The target is a bacterial phosphoribosyltransferase domain-containing protein, and the binder is a minibinder of 63 residues.

Target sequence: MNILQQELDEFRRTENGMVIQGANHTSRILNHKYRNKIIMSSYADLKQLTFEYDSIVCCGASGLMVVPQVAEILNKNIVVVRKHNDSGYSKFTVEGVASKKYIIVDDLICSGDTIQHILKSIKEESSQSVCCGVYCYMKDMCAYRKNDYMCKSDLGIDYL
Starting binder sequence: SAIRTINVPYKKDGDPGVFRVTFRESVPVETLLAGIREYLEERGVSERDIEQAKRIFLFKYRQ

Every structure and every outcome described here is computed, not measured in an experiment.

The first design carries the mutation Phe59 to Arg in the binder's second helix. It is predicted to be tolerated, with no real change, so the starting sequence stays the template. The calculation gives no reliable placement for the starting binder, so what Phe59 does there is unknown. Arg59 is modelled against the target's loop residue Asp148, forming a salt bridge with it. Opposite charges make that pairing sensible, but without a dependable earlier pose the even result cannot be explained from contacts.

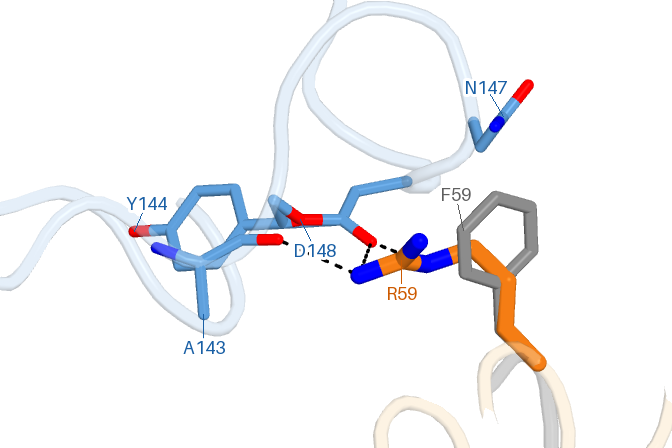
Phe59 to Arg, with the old side chain in gray, the new one in orange and target residues Ala143, Tyr144, Asn147 and Asp148 in blue; the earlier binder is laid onto the new pose. Dashes in these pictures mark polar contacts in a single prediction; some don't hold up in repeat predictions, and the text doesn't count them.

The next design tests Lys11 to Glu, in the binder's first strand. The mutation is predicted to improve binding by a large margin, and it is carried into the template. Lys11 has no trustworthy pose to compare with. Glu11 sits over the target's loop, touching Cys110 and hydrogen bonding to Ser111, although target Asp113, also negative, lies close by. The hydrogen bond probably helps, since it gives the polar Glu a partner, while the nearby like charge looks like a remaining flaw.

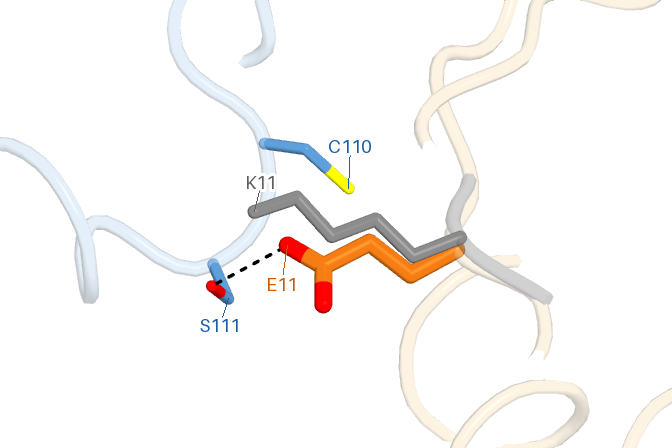
Lys11 to Glu beside target residues Cys110 and Ser111, with the earlier binder laid onto the new pose.

With Glu11 in place, Lys60 to Asn is tried in the second helix. It is strongly disfavored by the calculation, and the template is unchanged. In the template, the Lys60 side chain hydrogen bonds to the backbone of target residues Asp140 and Cys142. With Asn60 the binder no longer settles into a dependable pose. Asn is polar but shorter and uncharged, so it probably cannot replace what Lys provides here.

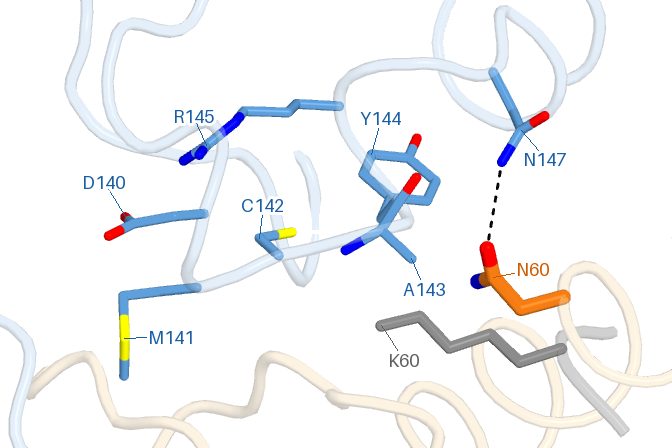
Lys60 to Asn, shown with target residues Asp140, Met141, Cys142, Ala143, Tyr144, Arg145 and Asn147.

Position 11 is then revisited with Glu11 to Tyr. This mutation is predicted to be severely damaging and is not kept. Glu11 gives up its contact with target Cys110 and its hydrogen bond to Ser111, and Tyr11 receives no reliable placement in return. Tyr is bulky, aromatic and uncharged, and it removes the nearby like charge at Asp113; that relief evidently does not make up for losing Glu. A likely reason is that the spot suits a smaller, acidic side chain.

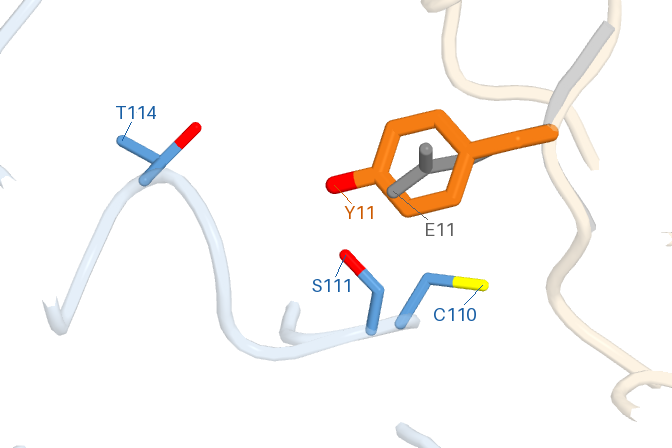
Glu11 to Tyr near target residues Cys110, Ser111 and Thr114, with the variant laid onto the earlier design's pose.

Arg20 to Asn changes the binder's second strand. The design is predicted to bind far less well, so Arg20 remains in the template. Arg20 forms a salt bridge with target Glu7, lies against Leu4 and Ala23, and pairs backbone to backbone with Gln21. Asn20 keeps only the backbone pairing. Elsewhere, binder Asn7 loses its hydrogen bond to target Asp140, and binder Tyr39 loses its contact with Gln21. The loss of a positive charge facing Glu7 is the plainest likely cause.

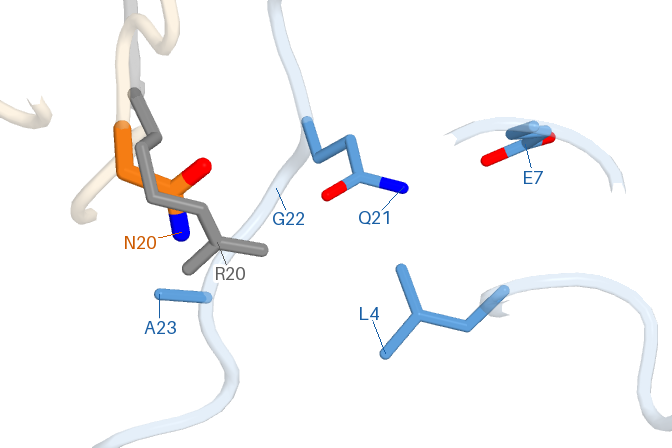
Arg20 to Asn, shown with target residues Leu4, Glu7, Gln21, Gly22 and Ala23.

Lys60 to Trp returns to the second helix. It is predicted to be heavily damaging, and the template stands. The hydrogen bonds from Lys60 to the backbone of target Asp140 and Cys142 disappear, and the calculation cannot place Trp60 with any assurance. Trp offers a large aromatic surface but no positive charge, which probably makes it a poor substitute beside exposed backbone groups.

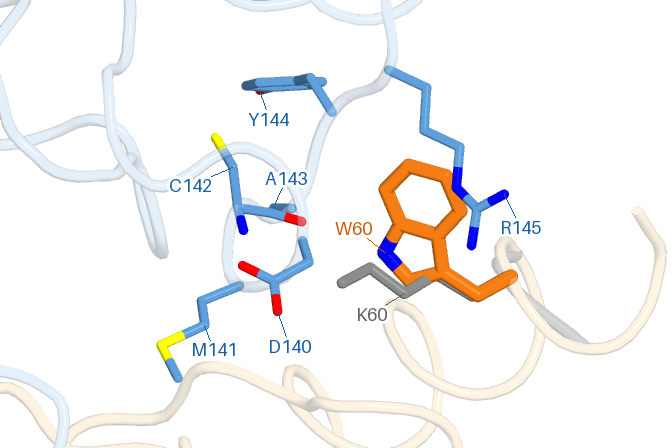
Lys60 to Trp, shown with target residues Asp140, Met141, Cys142, Ala143, Tyr144 and Arg145; the variant is laid onto the earlier design's pose.

Another design puts Leu at the same position, Lys60 to Leu. Binding is predicted to be greatly impaired, and Lys60 is retained. Leu60, too, lacks a dependable pose. Its side chain is purely hydrophobic and cannot form the hydrogen bonds that Lys60 makes to the backbone of target Asp140 and Cys142, which is a reasonable explanation for the drop.

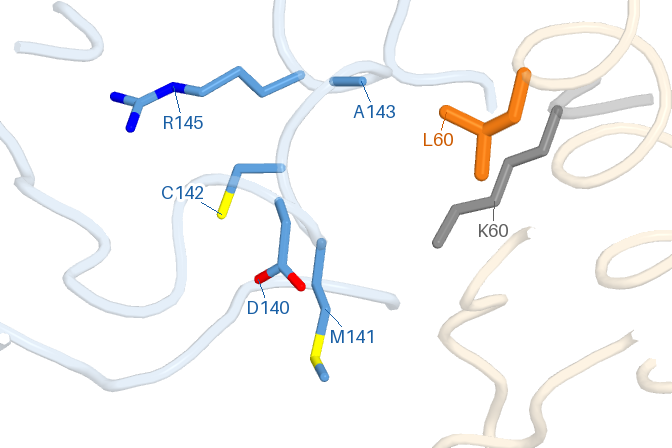
Lys60 to Leu, shown with target residues Asp140, Met141, Cys142, Ala143 and Arg145.

Glu11 to Gln is a subtler change in the first strand, nearly equal in size but without the charge. The calculation disfavors it strongly, and Glu11 stays. The template's contact with target Cys110 and hydrogen bond to Ser111 are no longer found in a reliable pose. Because Gln can also hydrogen bond, the result suggests that the negative charge itself matters, even with target Asp113 nearby. The contacts alone do not show why.

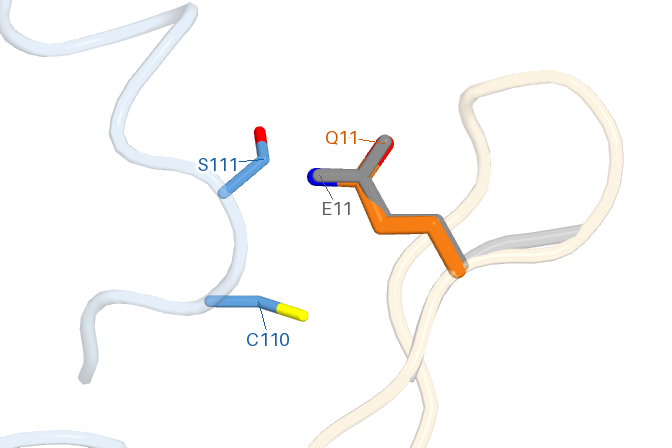
Glu11 to Gln beside target residues Cys110 and Ser111, with the variant laid onto the earlier design's pose.

Pro16 to Thr lies at the start of the second strand. It is predicted to be advantageous, by a plain margin, and Thr16 joins Glu11 in the template. The residue itself does little: Pro16 only grazes target His25, and Thr16 only grazes Leu108 and Cys110. More changes at Glu11, which now also rests against Ser111 and is no longer close to Asp113. Easing that like-charge clash may account for the gain, although binder Val18 loses its contact with His25 and binder Arg24 its hydrogen bond to the backbone of Thr14.

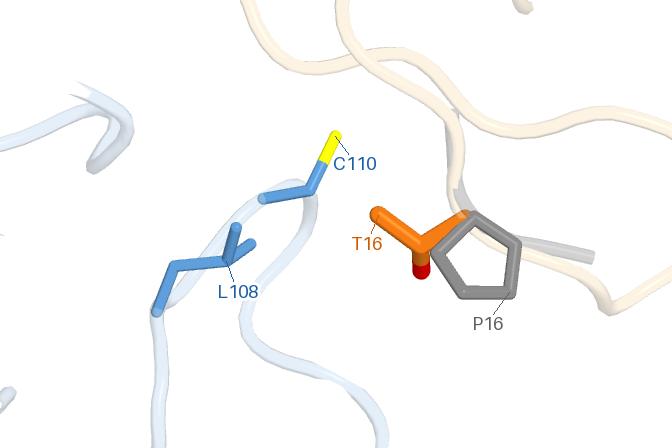
Pro16 to Thr near target residues Leu108 and Cys110.

Ile56 to Pro alters the middle of the second helix. The mutation is predicted to be very damaging and is dropped. Contact at the site is not lost: Ile56 touches target Ala143, and Pro56 touches both Ala143 and Lys146. Around it, binder Pro9 moves off Cys142 and Ala143 and onto Leu108, and Arg20 leaves Ala23. Since proline fits poorly within a helix, strain in the binder itself is the likelier cause.

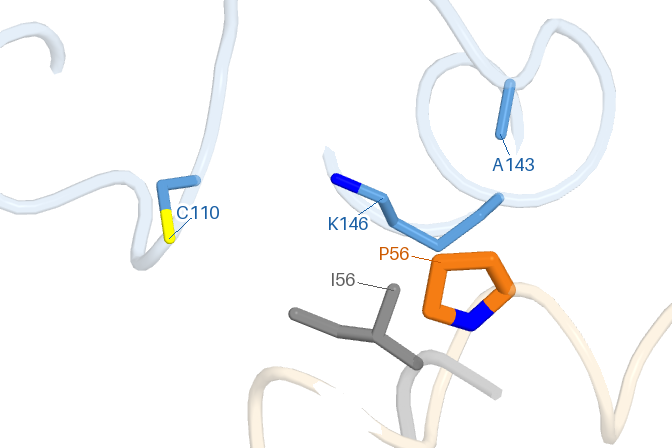
Ile56 to Pro, shown with target residues Cys110, Ala143 and Lys146.

Leu32 to Trp enlarges a hydrophobic residue in the first helix. It is predicted to impair binding, plainly though not drastically, and Leu32 is kept. Both side chains touch target Met18. With Trp32, binder Val18 gains contact with His25, but Tyr39 comes away from Gln21. Trp may simply be too large to sit here without disturbing its surroundings.

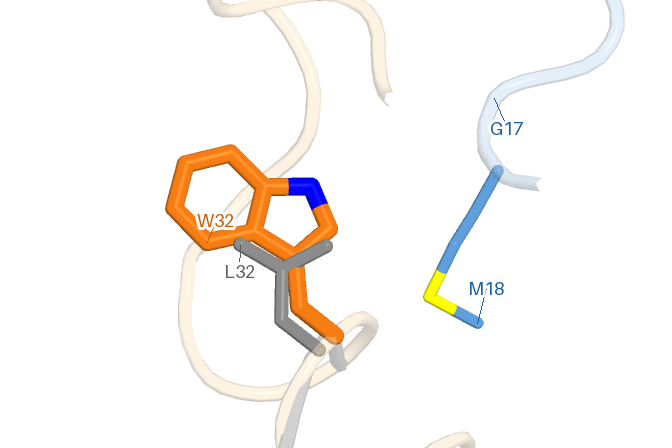
Leu32 to Trp beside target residues Gly17 and Met18.

Leu32 to His tests a polar ring at the same place. This design is also disfavored, again by a plain margin, and the template does not change. His32 still meets target Met18. Binder Thr22 gains contacts with Leu8 and Val19, and Val18 with His25, while Arg20 loses Ala23 and Tyr39 loses Gln21. A more polar side chain is probably a weaker match for the hydrophobic Met18.

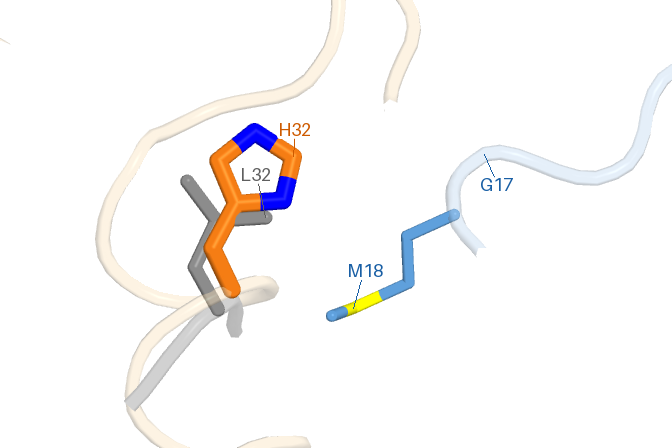
Leu32 to His beside target residues Gly17 and Met18.

Lys60 to Ala trims the second-helix lysine to a stub. It is predicted to be highly damaging and is not adopted. In the current template, Lys60 lies against target Ala143 as well as hydrogen bonding to the backbone of Asp140 and Cys142. Ala60 merely grazes Ala143, and binder Pro9 loses its contacts with Cys142 and Ala143. The small side chain can supply neither the charge nor the hydrogen bonds, which likely explains the fall.

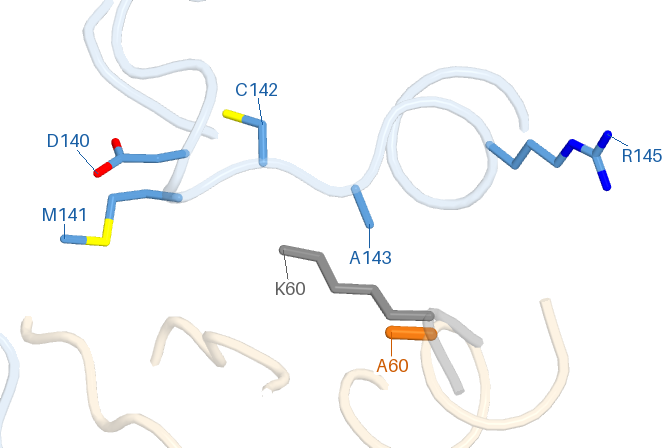
Lys60 to Ala, shown with target residues Asp140, Met141, Cys142, Ala143 and Arg145.

Val18 to Ile adds a single carbon in the second strand. Even so, the calculation disfavors it heavily, and Val18 remains. Ile18 keeps the backbone pairing with target Ala23 and the contacts with Ala23 and Met141, and it adds His25 and Leu108. The only loss noted is binder Arg20's contact with Ala23. These contacts do not explain so large a penalty; crowding by the bulkier side chain is possible but unproven.

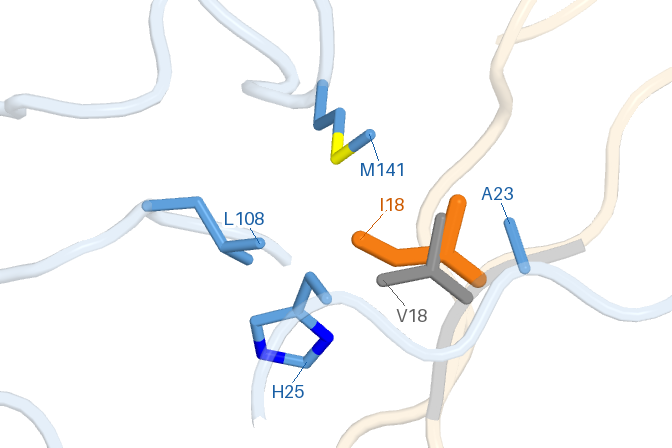
Val18 to Ile, shown with target residues Ala23, His25, Leu108 and Met141.

Lys60 to Arg preserves the positive charge. Binding is nevertheless predicted to be much worse, and Lys60 stays. Arg60 still hydrogen bonds to the backbone of target Cys142 but no longer to that of Asp140, and it leaves Ala143. Binder Asn7 also loses its hydrogen bond to Asp140 and its contact with Met141. Charge alone therefore seems insufficient, perhaps because the bulkier Arg head group fits less well.

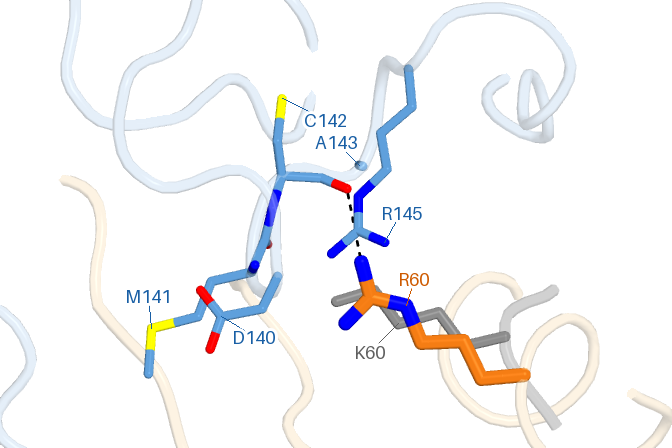
Lys60 to Arg, shown with target residues Asp140, Met141, Cys142, Ala143 and Arg145.

Lys60 to Leu is repeated now that Thr16 is present. It is again predicted to be strongly damaging, and the template holds. This time Leu60 has a modelled contact, resting against target Ala143, but both hydrogen bonds to the target backbone are gone, as are binder Pro9's contacts with Cys142 and Ala143. Hydrophobic contact probably cannot stand in for the polar links that Lys60 makes.

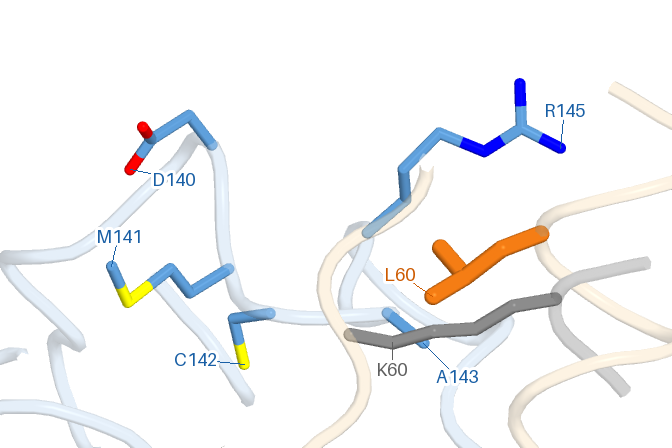
Lys60 to Leu in the template carrying Thr16, shown with target residues Asp140, Met141, Cys142, Ala143 and Arg145.

Phe23 to His swaps one aromatic ring for a more polar one in the second strand. It is predicted to be tolerated, with essentially no effect, and Phe23 is kept. Both residues touch target Met18, and no other contact changes. The shared contact fits the neutral result.

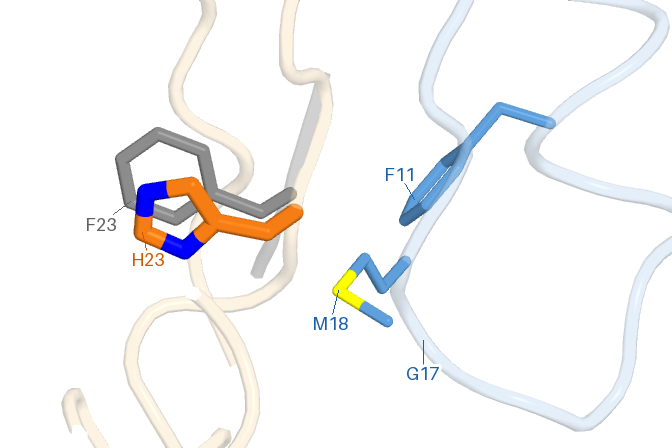
Phe23 to His, shown with target residues Phe11, Gly17 and Met18.

Phe59 to Arg is tried again, now alongside Glu11 and Thr16. It is predicted to improve binding, by a plain margin, and Arg59 enters the template. Phe59 touches target Asp148 and Met150. Arg59 keeps Met150, adds Tyr144, hydrogen bonds to the backbone of Ala143 and forms a salt bridge with Asp154. Binder Gln63 also gains a hydrogen bond to Arg145. A positive side chain probably suits this acidic patch better than a hydrophobic ring.

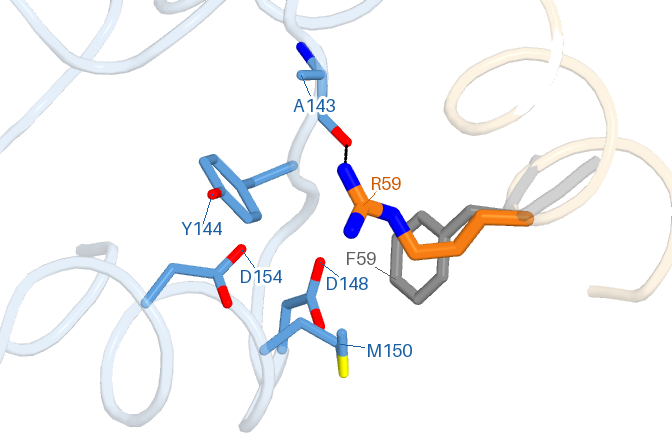
Phe59 to Arg in the template carrying Glu11 and Thr16, shown with target residues Ala143, Tyr144, Asp148, Met150 and Asp154.

Ile3 to Phe changes the first strand. The mutation is predicted to be neutral, so the template keeps Ile3. Ile3 rests against target Phe11, whereas Phe3 makes no lasting contact with the target. Losing that contact at no visible cost suggests that it contributes little.

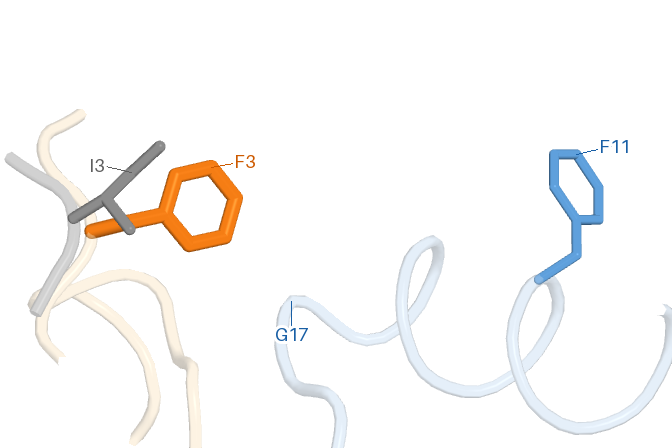
Ile3 to Phe, shown with target residues Phe11 and Gly17.

The best design overall is therefore the template carrying Glu11, Thr16 and Arg59, which is predicted to be far better than the starting sequence.

Final binder sequence: SAIRTINVPYEKDGDTGVFRVTFRESVPVETLLAGIREYLEERGVSERDIEQAKRIFLRKYRQ

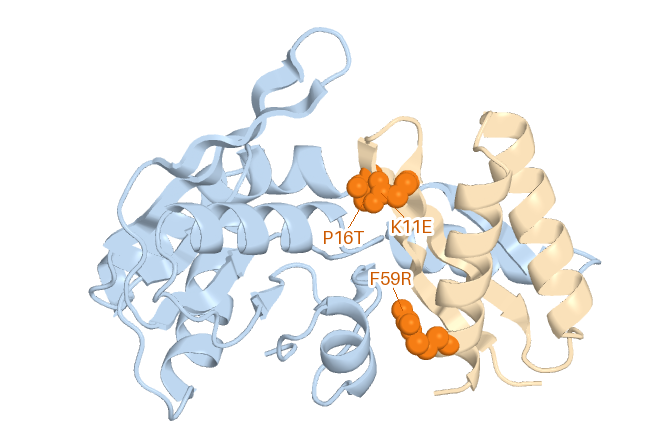
The whole final complex, with the target in pale blue, the binder in pale orange and the side chains that differ from the start as orange spheres.

Taken together, the predictions favor a binder that lays its second strand along target residues Gly17 to Ala23 and sets its first strand and second helix against the loops around Cys110 and Cys142. Position 60 is the most demanding one tested. It favors Lys, whose side chain reaches the backbone of Asp140 and Cys142; Asn, Trp, Leu, Ala and even Arg are all heavily disfavored. Position 11 favors Glu beside Cys110 and Ser111, and neither Tyr nor Gln replaces it, though the part played by its charge remains an inference. Position 20 calls for a positive side chain facing Glu7, judging from the single replacement tried, Asn.

Position 59 favors Arg near Asp148 and Asp154, but the benefit appears only in the template with Glu11 and Thr16; in the starting sequence the same mutation is neutral. Thr is preferred to Pro at position 16, possibly through its effect on Glu11 more than through its own slight contacts. Position 32 favors Leu against Met18 over the larger Trp or the more polar His, and position 18 favors Val over Ile for reasons the contacts leave open. Positions 3 and 23 are more forgiving, at least toward Phe and His respectively.

What the predictions advise against is proline within the second helix, the loss of polar or charged partners at positions 11, 20 and 60, and added bulk at positions 18 and 32. They also caution against judging a mutation by contact alone, since Pro56 and Ile18 both keep or gain contacts and are still strongly disfavored.